# Side-chain replacements in an antibody Fv against a CENP-V/GFA domain-containing protein

The target was a CENP-V/GFA domain-containing protein from leotiomyceta.

Target sequence: MEGTCLCGAVTVTINDSELFSRPRGHLCHCLNCRKTASSAFGSNLAIESEKVTIKGAENMNVYADYDTTSGKCVRRHFCKTCGNPIQSIAEAYPGKTILKMGIFEKVMTPEWESFVKDRHPWISGLEGAVQFKAESGGEKV

Starting Fv, numbered sequentially along each chain: VH: EVQLVESGGGLVQPGGSLRLSCAASGFIFRKSVMTWVRQAPGKGLEWVSVINLKGRAYYADSVKGRFTISRHNSKNTLFLQMNSLRAEDTAVYYCARRHNSIEPGVWGQGTTVTVSS VL: DIQMTQSPSSLSASVGDRVTITCRASQSIDDGLNWYQQKPGKAPKLLIFAAYVLDTGAPSRFSGSGSGTDFTLTISSLQPEDFATYYCQQDLYSGSITFGQGTKLEIK

Computed backbone of the complex, before any changes:
């Protein structure tokens, strides 16, 4: 599955034959994910970096974000030409990349939502998705 | 015009103590992760300590239990309290901000600590 | 602590040469690898952060690549001012921000 930034300078390919048969995406309602996505929530896929190929990586810039809930760094990659968010590399998710799914035409159904305590009250929880109050894998609601 | 200025280095006997200071300007200090890095004469770079935005500190094994990193956000100042000093602590000590892409990667000029009888 | 091993320890090259320096981490550090240049008597200068992003003050002849455990710094056409010692640094994990042992580059 292939996605591109707005200007086409960065192309991301997900090399996973089970991507739609075993979905593992999530929505994140924390403020940093809303800012990064410029949206009411972030749409993410945490996937092994070895399954991801990026063409045009030299056209990305990186913001090292240390102001996170855990205090752990999140490196936020974006296209330096059009500003489109591409991926995040997080200290908390070693060996994985967190793809920003807005660059893909098709997005698999998310399996969970994180930081639902910060969800806008006009947004309903996604049916069938696990609802975490804050960080993924933490307290459920 | 990001600046980091170290001070407090000097000559000290083994077992002694020193406190290094780093005055910071030109950036939002309270939102920065700050580090100490040292370099012994003729040797490579060795990280010493790091303190995050929330005041959590981490130390290299070689200094753990003897050195304490701290920060005073309202005064834009980073500190390194060095106790039980040893000859192998002799080095130039640099203050540095952990880099992000928005601001230039800047180190201080260093302050020299010499531990000898 | 995460061990950072640079190769080679030193090298000599001529002006105009393409130079490659490698760095290996003892465990995966994703993209959390920085490269520094240090000249004698000076503080280190950041060249590359996040494995591949060129710092604003660094010449375009410098580039970085790699992820996980294996990383490369490349100087596409060596200049006389590139005589220096180069260090890689792990910058992913907060509790072990370690440097490689350094690579001394001498220009003939």

All structures and binding effects described here are computational predictions, not measurements.

## Step 1. VL F49Y

Following VL F49Y, predicted affinity decreased relative to the starting design. F49, a framework residue, had packed against V62 on a target strand. The added hydroxyl may have suited this nonpolar contact poorly, but the variant could not be placed on the target with confidence, so the cause remained uncertain.

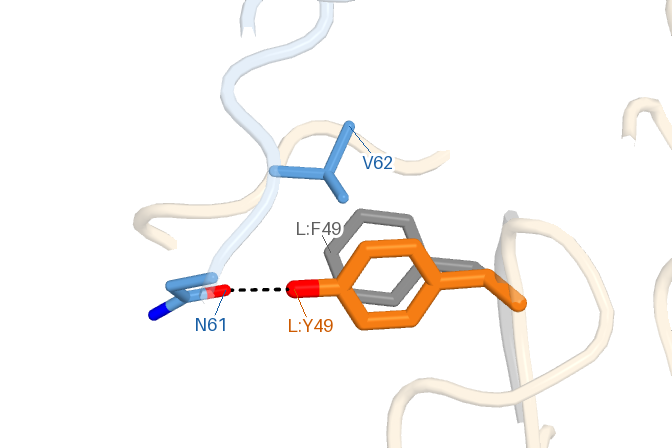
VL F49Y beside target N61 and V62, with the old side chain in gray, the new one in orange and target residues in blue. Each close-up shows one of several predicted models, with close polar atoms joined by dashes; the text follows the consensus of the predictions, so the two can differ.

## Step 2. VH N100M/S101Q

With VH N100M/S101Q in CDR-H3, the Fv was predicted to bind about as well as its parent, the best design so far. N100 had rested against target Y63 and A64, whereas M100 lay against Y63 and Y66. Q101 exchanged the serine's hydrogen bond to the target V62 backbone for packing on that residue. The changes may have offset each other, and the parent was retained.

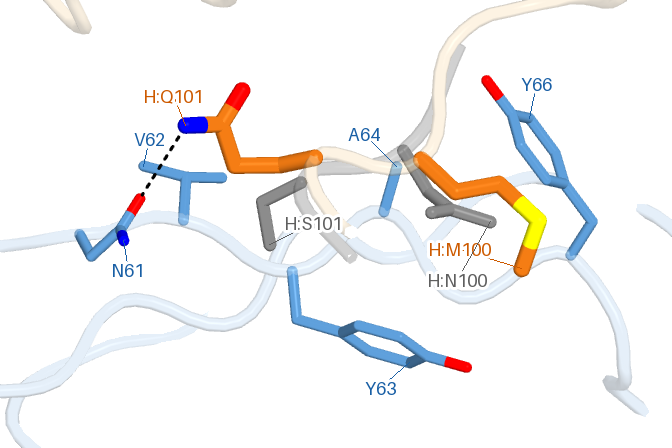
VH N100M/S101Q with target N61, V62, Y63, A64 and Y66.

## Step 3. VH L53I/S101G

VH L53I/S101G made the Fv stickier toward the target in the model. In CDR-H2, I53 kept the leucine's contact with target D67 but not with Y66. G101 gave up the hydrogen bond to the target V62 backbone. VH N100 also left target A64, and VL D91 lost its backbone hydrogen bond to target R75.

These losses did not explain the gain. Glycine may have eased the CDR-H3 conformation, but neither replacement was tested alone. Both were carried forward.

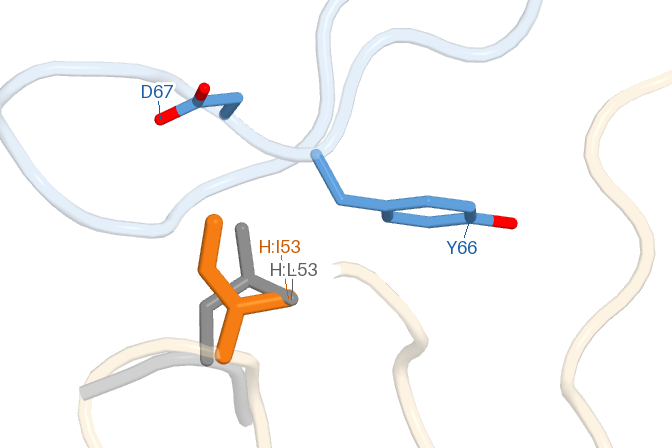
VH L53I with target Y66 and D67.

## Step 4. VH R98P/I102N

Relative to the parent, VH R98P/I102N greatly weakened the predicted association. R98 had packed against and hydrogen-bonded to target Y66, while I102 had rested on target Y63 and F78. P98 and N102 only grazed Y66 and Y63, respectively.

VH I53 regained target Y66, but hydrogen bonds from VH H99 to Y66 and from VL D30 to target G95 disappeared, as did VL L92 packing on target E91. Proline may have distorted CDR-H3, and asparagine was probably a poor partner for an aromatic patch.

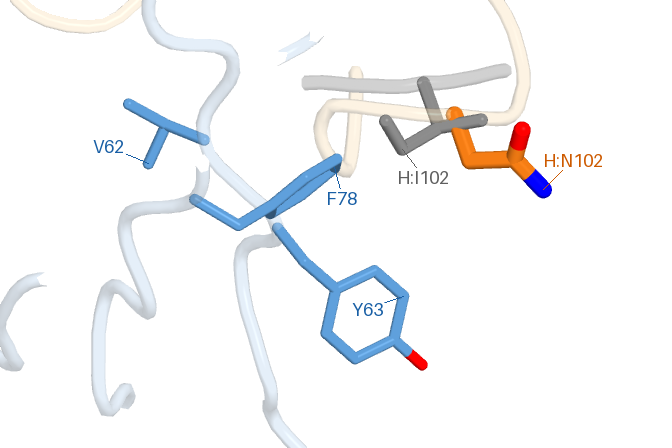
VH I102N with target V62, Y63 and F78.

## Step 5. VL D31H/L92A

After VL D31H/L92A, computed affinity fell sharply. In CDR-L1, D31 had formed a salt bridge with target R75, hydrogen-bonded to H77 and packed on I89; H31 held no stable contact. In CDR-L3, A92 lost the leucine's packing on target E91.

VL F49 also left target A64, and although VL D91 gained a salt bridge and backbone hydrogen bond to R75, this did not compensate. Removal of a well-placed carboxylate was a likely cost, though inseparable from the loss of leucine.

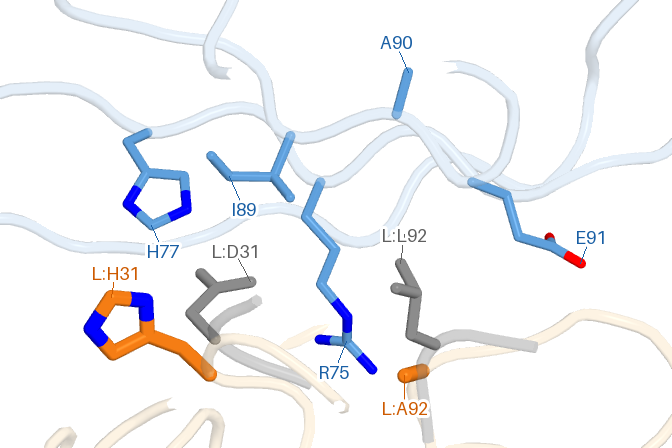
VL D31H/L92A with target R75, H77, I89, A90 and E91.

## Step 6. VL D30N/S94Y

The variant carrying VL D30N/S94Y was expected to bind less well than the parent. N30 preserved the aspartate's packing on target I89 and its hydrogen bond to the G95 backbone. S94 had hydrogen-bonded to target E91 through both backbone and side chain, whereas Y94 merely brushed E91 and nearby residues.

VL F49 and D91 gained contacts with target R75. The pattern suggested that tyrosine was too bulky to reproduce the serine's bonds, although D30N may also have contributed.

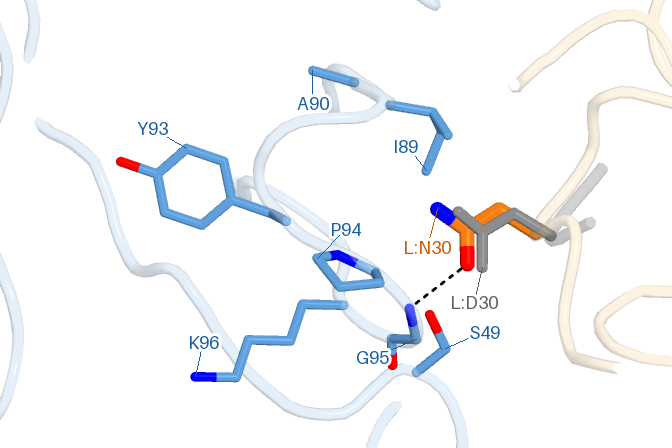
VL D30N with target S49, I89, A90, Y93, P94, G95 and K96.

## Step 7. VH R98W/G101N

VH R98W/G101N left the Fv less sticky in the prediction. W98 reproduced neither the arginine's hydrogen bond nor its packing with target Y66. N101, unlike glycine, hydrogen-bonded to target N61 and the V62 backbone.

Other gains included a salt bridge from VH K54 to target D67, but VL Y52 left target A57 and M60, and VL L92 left target E91. As in step 4, removing R98 accompanied a poorer result, again alongside another replacement.

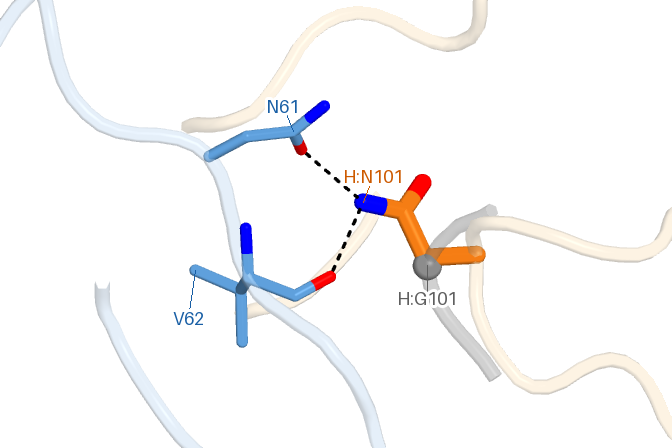
VH G101N with target N61 and V62.

## Step 8. VL D91G/Y93F

Compared with the parent, VL D91G/Y93F weakened the modelled association considerably. D91 had only skimmed target Y66 and R75, and G91 made no lasting contact. F93 traded the tyrosine's packing on target E91 for a backbone hydrogen bond to it.

VH N100 gained packing on target Y63, while VH H99 lost its backbone bond to target Y66. These modest changes did not account for so large a decline; glycine may have loosened CDR-L3.

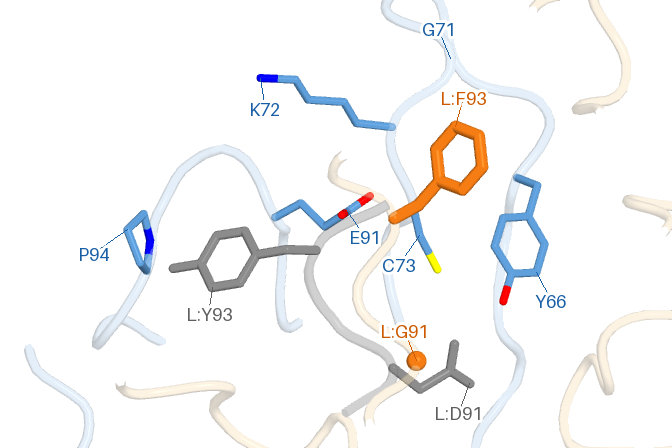
VL D91G/Y93F with target Y66, G71, K72, C73, E91 and P94.

## Step 9. VH N100V/G101H

Following VH N100V/G101H, predicted affinity dropped steeply. N100 had shared a backbone-to-backbone hydrogen bond with target A64, which V100 lacked. H101 hydrogen-bonded to target N61 and packed on Y63, but VL Y52 again left target A57 and M60.

Branched valine beside a bulky histidine may have pulled CDR-H3 out of register with the target strand. As in step 7, new bonds at VH position 101 did not ensure a better design.

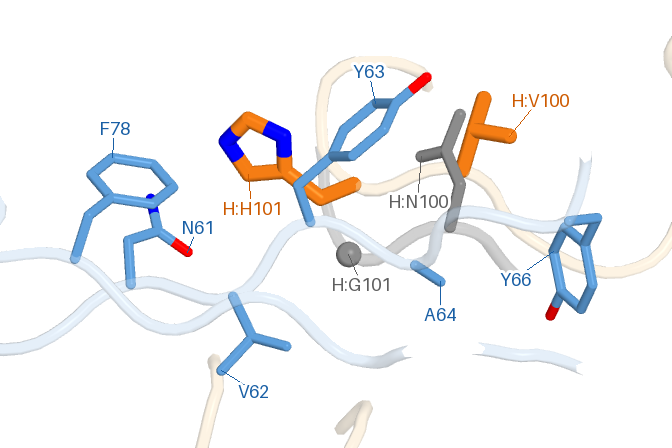
VH N100V/G101H with target N61, V62, Y63, A64, Y66 and F78.

## Step 10. VH V33P

With VH V33P in CDR-H1, the Fv was predicted to bind better. Proline packed against target Y66 as valine had, and VH N100 gained packing on target Y63. Proline rings often sit well against aromatic side chains and also restrict the backbone; either property could have helped. This variant became the parent.

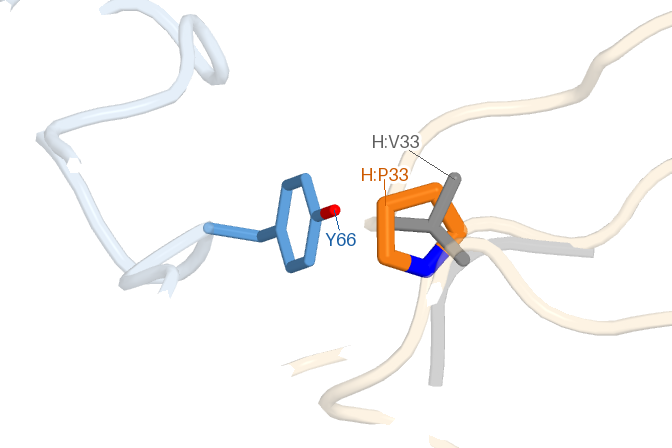
VH V33P with target Y66.

## Step 11. VL D31L/D91Y

VL D31L/D91Y rendered the Fv far less sticky in the calculation. In the parent, D31 had engaged target R75, H77 and I89, while D91 lay loosely beside target Y66 and R75. The variant had no reliable bound arrangement, so its contacts could not be assessed. Removing both negative charges near R75 was a plausible cause.

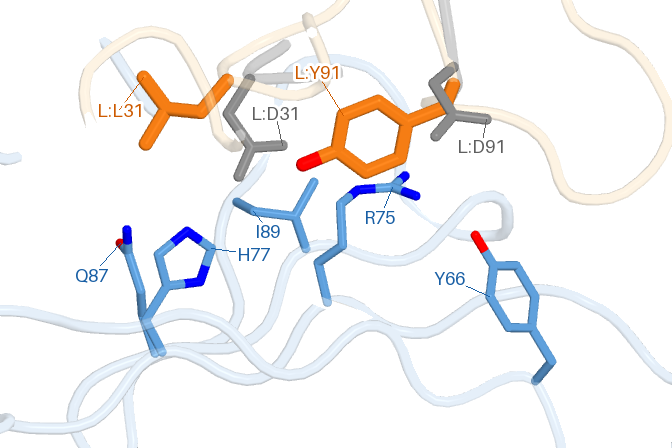
VL D31L/D91Y with target Y66, R75, H77, Q87 and I89.

## Step 12. VL G32Q

Relative to the parent, VL G32Q weakened the predicted association. In CDR-L1, Q32 packed on target R75, which glycine had scarcely reached, and VL D91 gained a salt bridge to it. However, VL D30 lost its hydrogen bond to target G95, VL D31 its packing on target I89, and VL Y52 its hydrogen bond to target H77. The added side chain appeared to displace its neighbors.

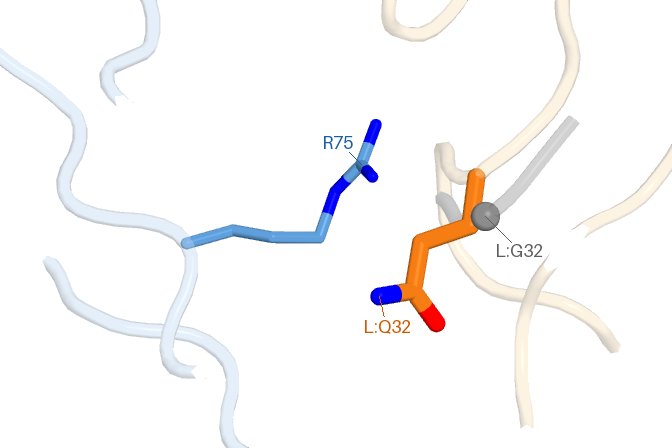
VL G32Q with target R75.

## Step 13. VH H99R

After VH H99R, computed affinity increased. H99 had bonded to target Y66 through its backbone, whereas R99 hydrogen-bonded to target N61 and the V62 backbone. The backbone pairing with target A64 moved from VH N100 to G101, and VH R98 gained a hydrogen bond to Y66.

VH N100 left target Y63 and VL Y52 left target A57. Arginine's reach and hydrogen-bond donors probably secured the exposed strand well enough to outweigh these losses. The replacement was carried forward.

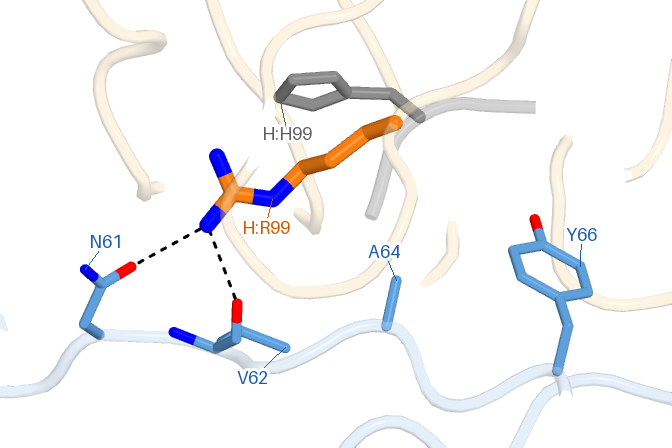
VH H99R with target N61, V62, A64 and Y66.

## Step 14. VL D91Y

With VL D91Y alone, the Fv was expected to bind less well. Y91 packed on target R75 more closely than aspartate had, and VH K54 gained a hydrogen bond to the target T68 backbone, but VH R98 lost its bond to target Y66.

Aspartate may have supplied useful charge near R75 despite little direct contact. The decline was milder than in step 11, suggesting an additional cost from VL D31L there, although the parents differed.

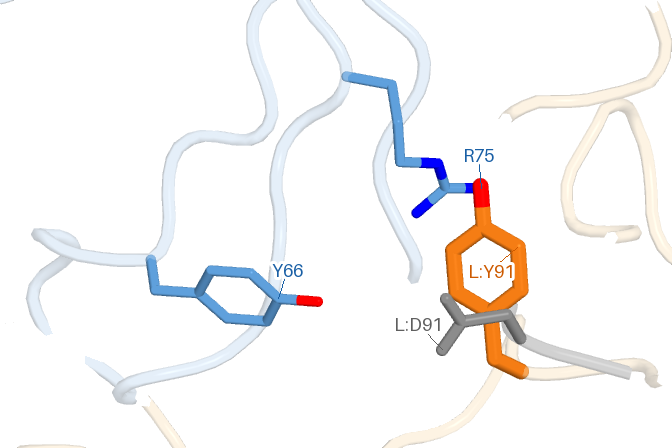
VL D91Y with target Y66 and R75.

## Step 15. VL F49I

VL F49I made the Fv less sticky in the model. F49 had by now spanned target V62, A64 and R75, whereas I49 only grazed A64. Together with step 1, this suggested that the site favored a broad, flat ring without a hydroxyl, and that hydrophobicity alone was insufficient.

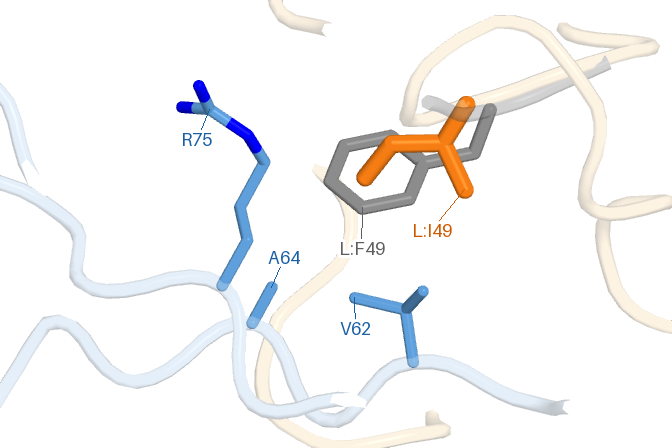
VL F49I with target V62, A64 and R75.

## Step 16. VH R99F

Against the parent, VH R99F greatly weakened the predicted association. F99 lost the hydrogen bonds to target N61 and V62 and, like the original histidine, bonded to target Y66 through its backbone. The pairing with target A64 reverted from VH G101 to N100, and VH R98 lost its bond to Y66. This reversal of step 13 supported a need for a long hydrogen-bond donor.

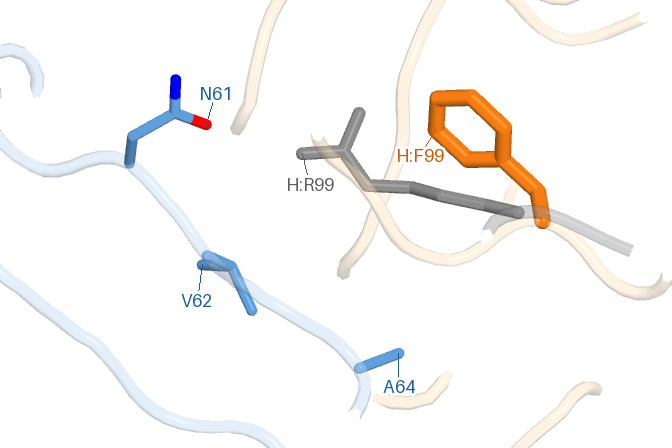
VH R99F with target N61, V62 and A64.

## Best design

The best design, from step 13, carried VH V33P/L53I/H99R/S101G and an unchanged VL. It was predicted to bind far better than the starting Fv, with moderate confidence in the modelled interface.

Its sequence: VH: EVQLVESGGGLVQPGGSLRLSCAASGFIFRKSPMTWVRQAPGKGLEWVSVINIKGRAYYADSVKGRFTISRHNSKNTLFLQMNSLRAEDTAVYYCARRRNGIEPGVWGQGTTVTVSS VL: DIQMTQSPSSLSASVGDRVTITCRASQSIDDGLNWYQQKPGKAPKLLIFAAYVLDTGAPSRFSGSGSGTDFTLTISSLQPEDFATYYCQQDLYSGSITFGQGTKLEIK

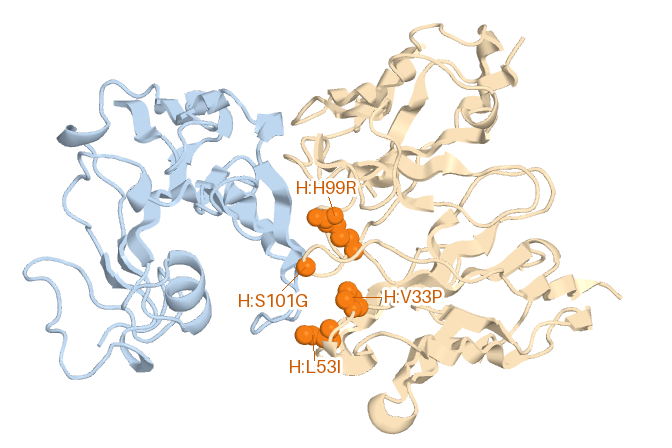
The final complex, with the target in pale blue, the Fv in pale orange and side chains that differ from the start as orange spheres.

## What the predictions favored

Along target N61 to A64, the predictions favored a long donor at VH 99, arginine, with G101 pairing backbone to backbone. Target Y66 was held by the compact ring of VH P33, by VH I53, and by packing and hydrogen bonding from VH R98. Nonpolar VH I102 covered target Y63 and F78, and VL F49 covered target V62 and A64.

Around target R75 and H77, the favored arrangement was acidic VL D31 and D91, aromatic VL Y52, and glycine at VL 32. Target E91 was met by small, polar VL S94 and by packing from VL L92 and Y93. Support was clearest at VH 33 and 99 and VL 32, 49 and 91, where single replacements were tested.

The predictions argued against removing the acids near target R75, changing VL F49 to tyrosine or isoleucine, placing phenylalanine at VH 99, and adding bulk that gained a local contact while disturbing the neighboring ones.